Designing a minibinder against a bacterial nucleotidyltransferase domain protein

The target is a bacterial polymerase beta nucleotidyltransferase domain-containing protein, or possibly one domain of it: MEPLDQAIEVIETALGTDRIRVERIILFGSRARGEEHSDSDWDLYVLVDRDLPFSHKRRLITLIKRELARRRIPNDVIIASLTRFEQFKDHPSHLAHAIAEEGIPVR

The starting design is a 93-residue minibinder: MSDLEEIFSKSFKQLRKLIDRFEKRHPGPSSDFFSVESFFFPEFELSSEELEILSIFLEEFRKELKKKKLSEDMFFIFRNFRTDYRQAKYDLQ

Modelled complex:
Amino acid sequence: MEPLDQAIEVIETALGTDRIRVERIILFGSRARGEEHSDSDWDLYVLVDRDLPFSHKRRLITLIKRELARRRIPNDVIIASLTRFEQFKDHPSHLAHAIAEEGIPVR
Amino acid sequence: MSDLEEIFSKSFKQLRKLIDRFEKRHPGPSSDFFSVESFFFPEFELSSEELEILSIFLEEFRKELKKKKLSEDMFFIFRNFRTDYRQAKYDLQ
Repeated sequence: MEPLDQAIEVIETALGTDRIRVERIILFGSRARGEEHSDSDWDLYVLVDRDLPFSHKRRLITLIKRELARRRIPNDVIIASLTRFEQFKDHPSHLAHAIAEEGIPVR
Repeated sequence: MSDLEEIFSKSFKQLRKLIDRFEKRHPGPSSDFFSVESFFFPEFELSSEELEILSIFLEEFRKELKKKKLSEDMFFIFRNFRTDYRQAKYDLQ
């Protein structure tokens, strides 16, 4: 199973356990720009169906990153609601804008 | 302790040494998110002050990684702290 497919599975499993719907997963960073090395991070932007407090997102991200570390998959993960993404995707200094401009939907 | 602690057991010793050095160079209120326990149970919101402290810690951690004195697992631990920083910064914008 390819690293990207494994990362998607791990993300969907962690979010699904808390009954949070994953609306979209978007690849960004060097791999989305075609500038990656074999050791480059899998930078993943996870759009979910609701706003989550930081403490909840941190717990989910910790579970995801620990499992991906166990699988030796270098990664970075951002969780955001679809509502927040739509609100900020047109703000040039916001990460949501960079995601909208160069991100590649992978789920 | 979990299977993840077994995987990272050597790295936790290295992390504790790094945190101890950081706290000596930057005296002030310690934050629970720098402890080994916070790596497993991250219950804390990050304030603007904590974000500033975390950014300084990340820069020092990155410098230690460049010296290549740390295990490969420390790169994954670094990524965990970097993700916390990025998520909190994203939330505060």

One side of the site is a largely basic target helix carrying K57, R58, K65, R66 and R70, with nonpolar F54, I61 and A69 among them. It leads through the R72–P74 loop into a strand holding D76, I78 and I79. Target D41 and D43 form an acidic patch with D76, while Y45, I78, A80, H94 and L95 offer a more hydrophobic surface. The binder lays helix 6 across this site, and its helix 1 and loops meet the basic helix.

All structures and binding effects here are model predictions, so experiments could tell a different story. Each design is compared with its parent, meaning the best design up to that point.

1. F39E+R82H is strongly disfavored by the calculation. In the parent, R82 on binder helix 6 forms salt bridges with target D41 and D76, while F39 on helix 4 only grazes target T62. The variant has no reliable placement on the target. Histidine is shorter than arginine and mostly neutral, so losing those bridges is a plausible cause, although F39E could also contribute.

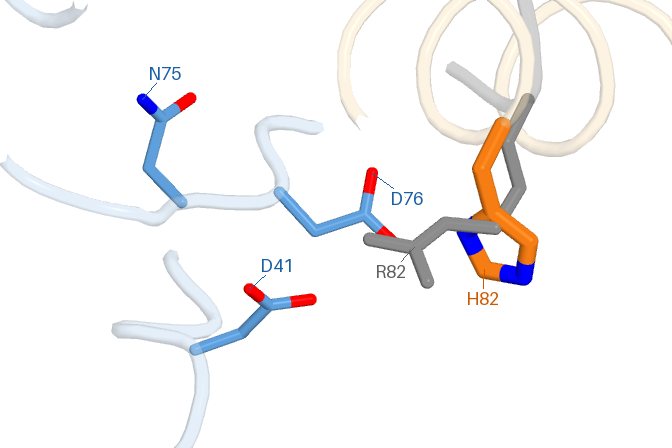
R82H beside target D41, N75 and D76, with the old side chain in gray, the new one in orange and target residues in blue. Each close-up shows one of several predicted models, with close polar atoms joined by dashes; the text counts only contacts that most of the models share.

2. L4I+T83E scores far below the parent. Binder T83, on helix 6, rests against target I61 and K65 and hydrogen bonds to K65 and D76. L4, on helix 1, touches target R66. The new complex is too uncertain to interpret, but glutamate would bring extra length and a negative charge next to target D76. That seems the likelier problem, though the changes are not separated.

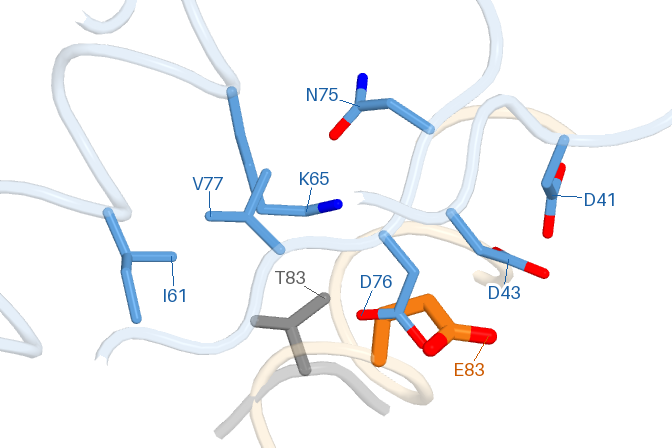
T83E, with the variant overlaid on the parent's pose, near target I61, K65 and D76.

3. F76Y+D91Y is predicted to impair binding severely. Both positions are on binder helix 6, where F76 nestles against target A69, R72, I73 and P74, and D91 pairs with target K57. No dependable binding mode emerges for the variant. A hydroxyl at 76 may be hard to accommodate, and tyrosine at 91 gives up the charge, so either could be responsible.

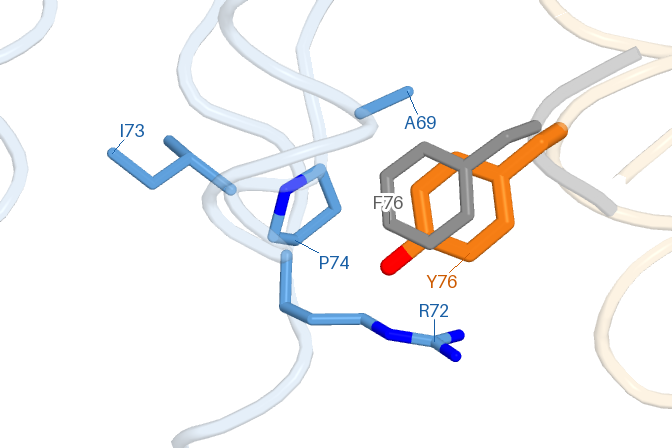
F76Y among target A69, R72, I73 and P74.

4. D73L is computed to be highly unfavorable. The parent's D73, on helix 6, forms a salt bridge with target R72, which leucine cannot do. The variant's position on the target is uncertain, but as this is a single change, it suggests that the charge pair helps hold this end of the helix in place.

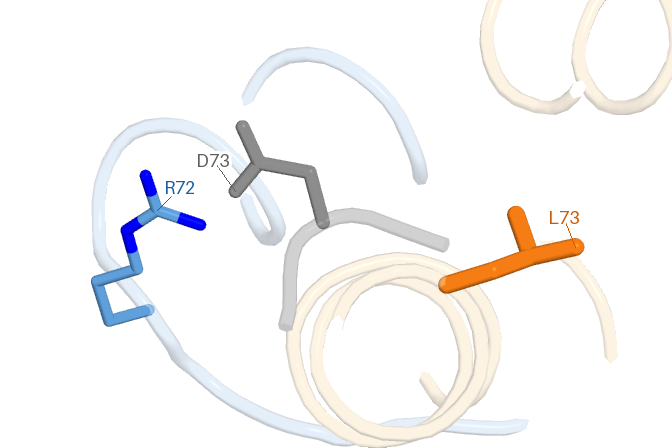
D73L next to target R72, with the variant overlaid on the parent's pose.

5. With F76L+T83V, the binder is predicted to bind much more weakly. Leucine removes the flat ring lying against target A69 and the R72–P74 loop. Valine keeps threonine's shape but lacks the hydroxyl for hydrogen bonding to target K65 and D76. Both changes look mild on paper, yet together they leave no trustworthy model of the complex, and the cost cannot be divided between them.

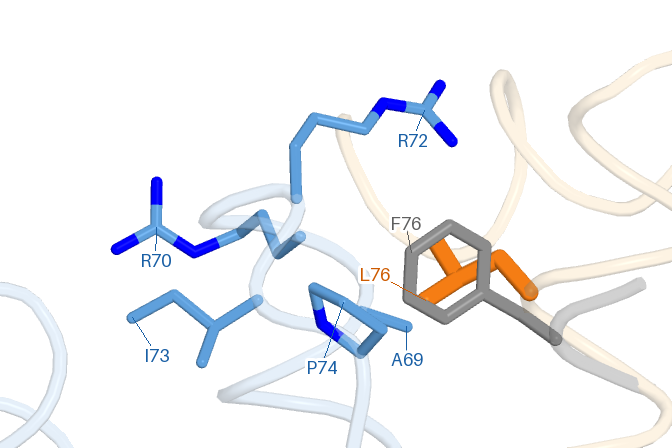
F76L, with the variant overlaid on the parent's pose, beside target A69, R72, I73 and P74.

6. F44K scores above the parent and is carried forward. Phenylalanine in this binder loop only brushes target F54 and R58, and lysine keeps just a glancing contact with F54. Elsewhere, binder T83 loses its packing against target I61, and binder Q87 against target F54 and K57. These contacts do not explain the gain. Lysine may simply suit a position with little to bury against.

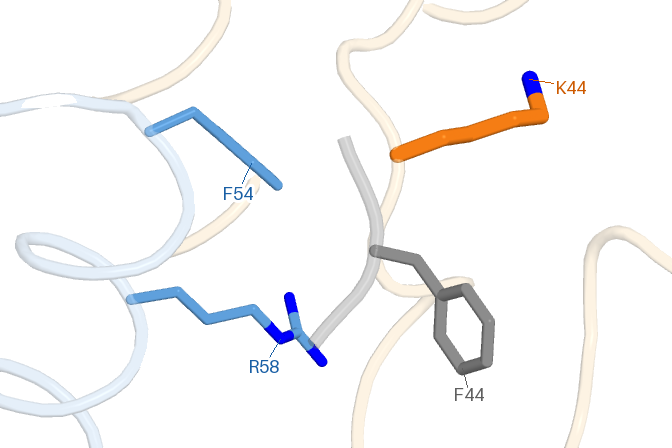
F44K near target F54 and R58.

7. Y90D is disfavored by the calculation. Binder Y90, late in helix 6, hydrogen bonds to target Y45 and lies against Y45, I78, A80, R84, H94 and L95. Aspartate still bonds to Y45, but its packing shrinks to Y45 and I78, and binder F76 also loses touch with target I73. The likely lesson is that this surface rewards a large ring beyond the hydrogen bond it supplies.

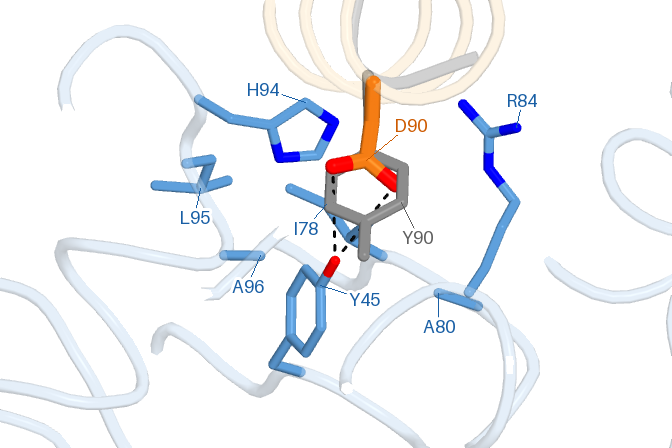
Y90D among target Y45, I78, A80, R84, H94 and L95.

8. Q93E is predicted to impair binding. The binder's last residue touches target H94 and makes a backbone hydrogen bond to target R84 both before and after the change, so the contacts offer no explanation. One possibility is that another negative charge is unwelcome beside the binder's own C-terminal carboxylate.

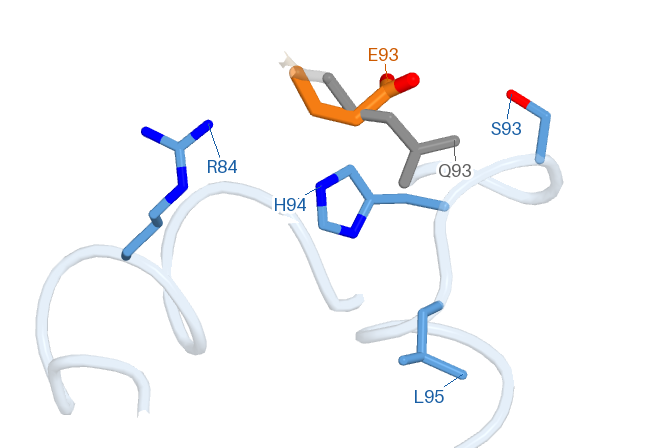
Q93E beside target R84, S93, H94 and L95.

9. The calculation strongly disfavors F76N+T83S. Asparagine puts a small polar group where the binder's ring covers target A69 and the R72–P74 loop. Serine keeps a hydroxyl at 83 but drops the methyl group from a residue that rests on target K65. The variant cannot be placed with any certainty. Reduced nonpolar contact is a reasonable guess, at either position or both.

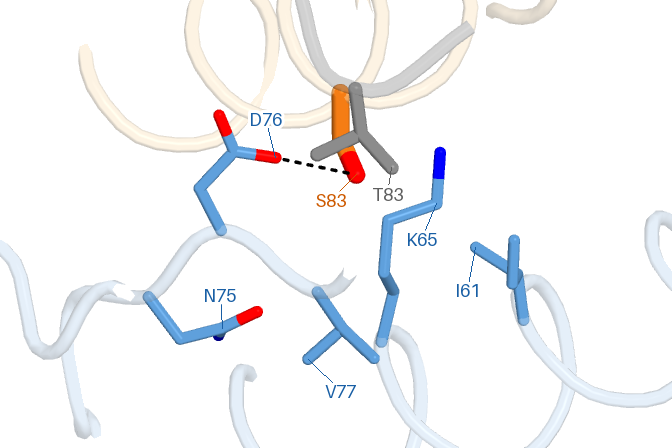
T83S near target I61, K65, N75, D76 and V77.

10. D3W+D84E is predicted to bind more tightly, and both changes join F44K in the parent. On binder helix 1, D3 touches only target R70, whereas tryptophan spreads over target T62, K65, R66 and A69, and binder L4 gives up its contact with R66. On helix 6, E84 keeps the salt bridge that D84 makes with target R58, and nearby Q87 gains packing against target K57 and I78. Lysine and arginine have long hydrocarbon stems that suit an indole ring, so the tryptophan is an appealing explanation, but D84E may share the credit.

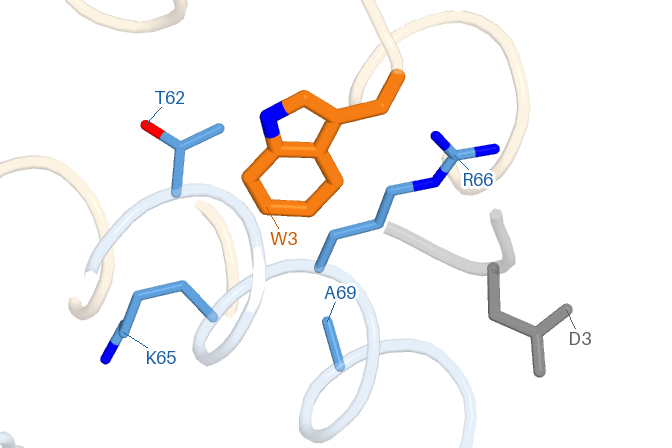
D3W, with the old binder overlaid on the new pose, beside target T62, K65, R66 and A69.

11. F40M scores about level with the parent and is not kept. F40, on binder helix 4, makes only faint contact with target T62, and methionine finds no lasting partner. Binder W3 also loses its contact with T62, at no evident cost. The ring at 40 appears to add little to the interface.

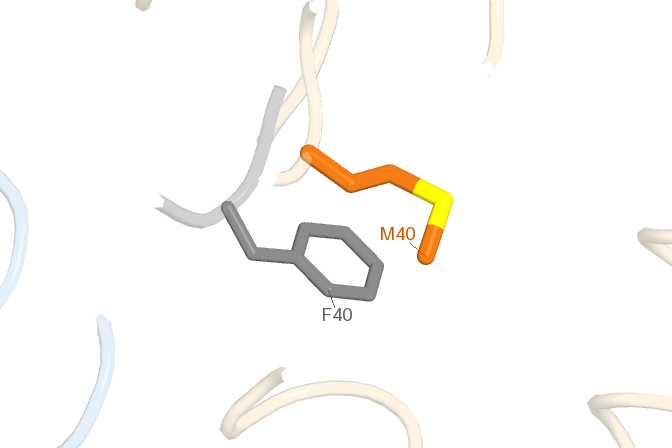
F40M, with no target residue near enough to be drawn.

12. D91H is computed to be very unfavorable. Binder D91 has a salt bridge to target K57 and a backbone hydrogen bond to target R84. Histidine trades these for a hydrogen bond to K57 and packing against target F54 and K57. Next door, binder Y90 loses its hold on target Y45 and A80. The new packing apparently cannot make up for a lost charge pair and a less well seated tyrosine. A need for the acid would also fit design 3.

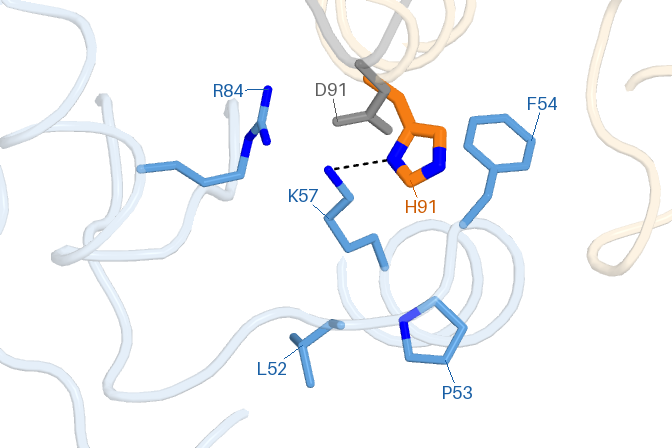
D91H near target F54, K57 and R84.

13. For D73E+R79E, the prediction is much weaker binding. In the parent, R79 on helix 6 pairs with target D41 and leans on P74, while binder D73 pairs with target R72. The variant yields no credible bound arrangement. Reversing the charge at 79 would set one acid against another, which is the more obvious suspect, but lengthening the acid at 73 is not necessarily harmless.

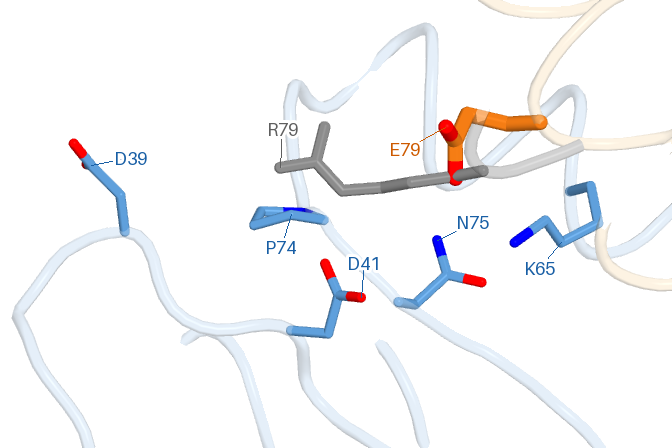
R79E beside target D39, D41 and P74.

14. F8P scores below the parent. Binder F8, in the loop after helix 1, rests on target A69, and proline keeps no stable contact. Binder W3 loses target T62 and K65, and the bridge from binder D73 to target R72 disappears. New contacts from binder E6 to target R66 and binder R86 to target D43 evidently do not compensate. The cause could be the missing ring, proline's restricted backbone, or both.

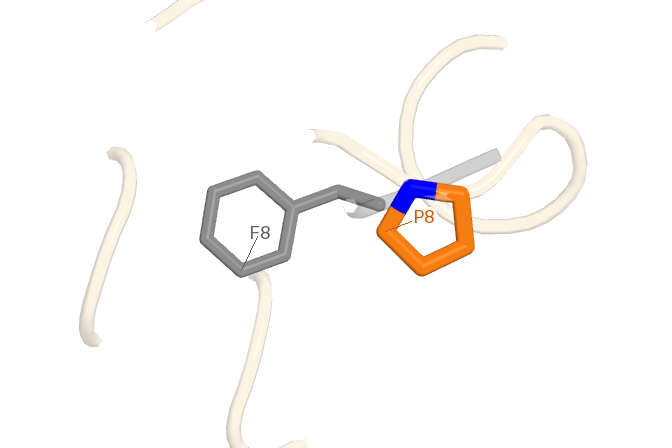
F8P, with the old binder overlaid on the new pose and no target residue close enough to show.

15. F8V is predicted to impair binding. Valine likewise fails to hold the contact with target A69, and binder W3 again loses target T62, although binder R86 picks up target I78. Since valine lacks proline's backbone constraint, the two results together point to loss of the large side chain, which may help position helix 1.

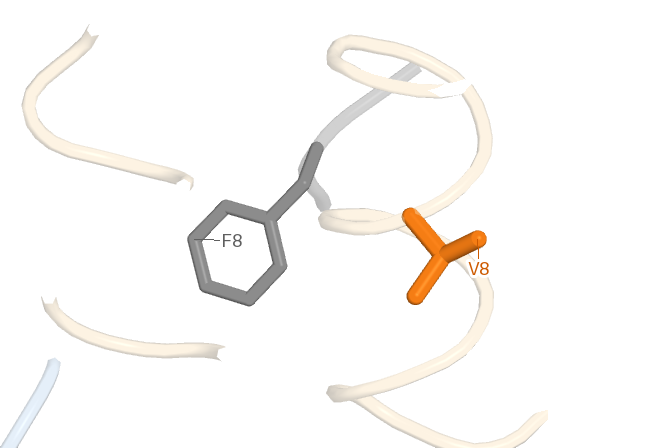
F8V, with the old binder overlaid on the new pose and no target residue within drawing range.

16. E45A leaves predicted binding essentially unchanged, so the parent stays. This binder loop residue touches target F54 as either glutamate or alanine. Binder P42 gains contact with F54, while binder Q87 loses target I78. The carboxylate seems dispensable, perhaps because the contact needs only the part of the residue nearest the backbone.

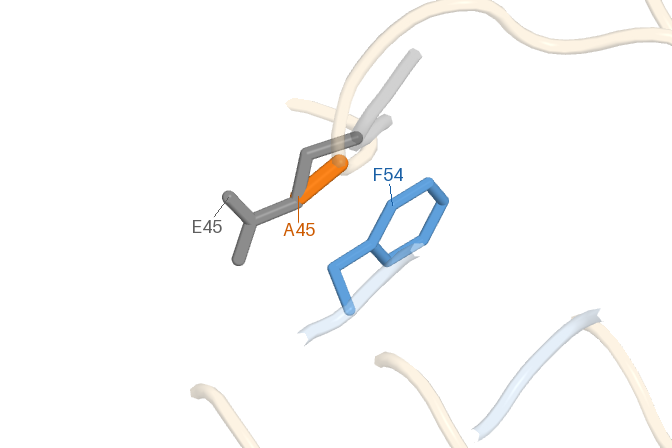
E45A next to target F54.

17. I7M is favored by the calculation and becomes part of the parent. Isoleucine on binder helix 1 only just reaches target R66 and R70, while methionine settles against R66, A69 and R70. Its longer, unbranched chain can probably follow the arginine stems and reach the small alanine. Here a single change supports the idea that this basic helix offers useful nonpolar surface.

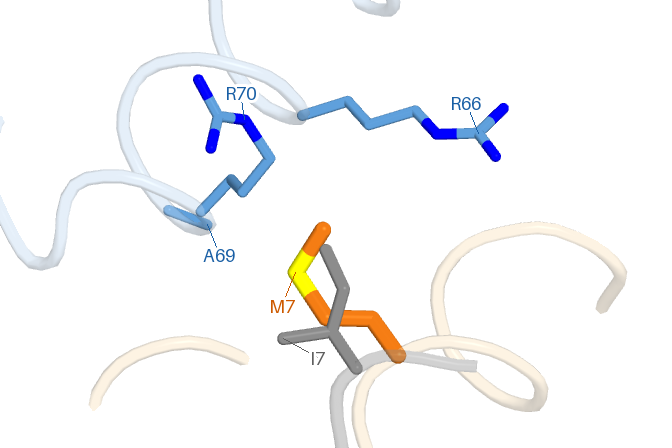
I7M beside target R66, A69 and R70.

18. T83S, on its own, scores far below the parent. Serine retains the hydrogen bonds to target K65 and D76, but its packing shifts from K65 to D76. Binder R82 loses its salt bridge to target D76 and its hydrogen bond to the N75 backbone, and binder M7 loses target R66, although binder R79 gains contacts with target D39 and D41. Threonine's methyl group probably helps seat this stretch of helix. A need for its exact shape and polarity would also fit designs 2, 5 and 9, though each of those carries another change.

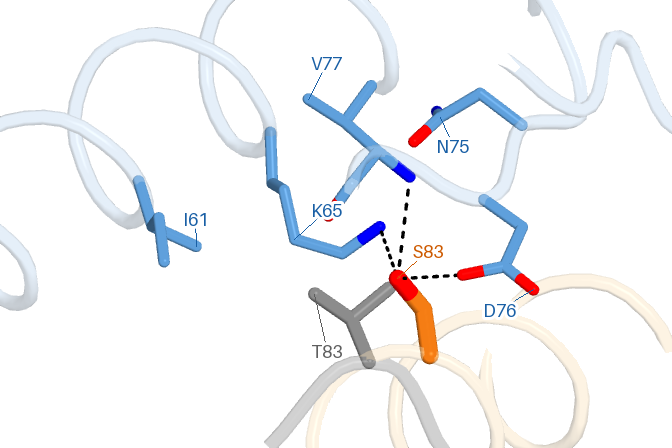
T83S among target I61, K65, N75, D76 and V77.

The best design overall is design 17, which carries D3W+I7M+F44K+D84E. It has a confidently modelled interface and is predicted to bind much more tightly than the starting design.

Its sequence is: MSWLEEMFSKSFKQLRKLIDRFEKRHPGPSSDFFSVESFFFPEKELSSEELEILSIFLEEFRKELKKKKLSEDMFFIFRNFRTEYRQAKYDLQ

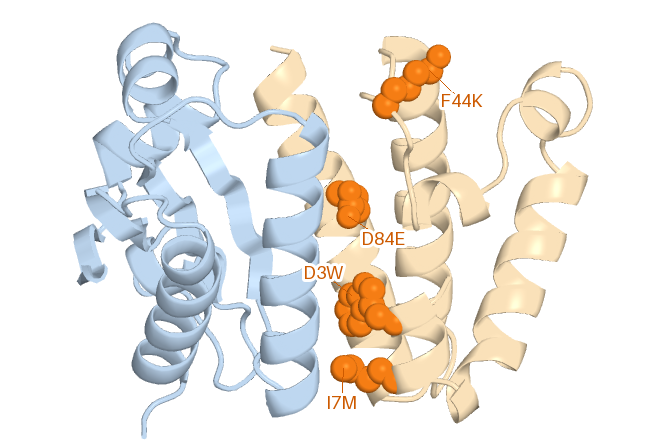
The whole final complex, with the target in pale blue, the binder in pale orange and the side chains that differ from the start as orange spheres.

For this target, the predictions favor a binder whose helix 6 matches the charges along the site. Binder R79, R82 and R86 face the acidic patch of target D41, D43 and D76, while binder acids at 73, 84 and 91 meet target R72, R58 and K57, respectively. The evidence is clearest for D73 and D91, where single changes are computed to be very costly. Among these charges, the predictions favor threonine at binder position 83 and a tyrosine ring at 90, against target Y45 and I78. Binder F76 also looks worth keeping, although it is only ever changed alongside another residue. Binder Q87, which hydrogen bonds to the backbone of target I79, is untested, as is R86.

Around helix 1, the predictions favor large, mostly nonpolar side chains facing target A69 and the surrounding lysine and arginine stems: methionine at 7 and, with the caveat that it arrives with D84E, tryptophan at 3. Phenylalanine is preferred at 8, even though it is not among the final design's steady contacts. Binder positions 40, 44 and 45 appear more tolerant, with lysine preferred over phenylalanine at 44.

The calculations argue against removing the binder's paired charges, putting acids opposite the target's acidic patch or at binder position 93, and shrinking the aromatic residues at 8 and 90. They also warn against assuming that a conservative change is safe in the middle of the interface, where removing one methyl group from binder T83 brings a large predicted loss.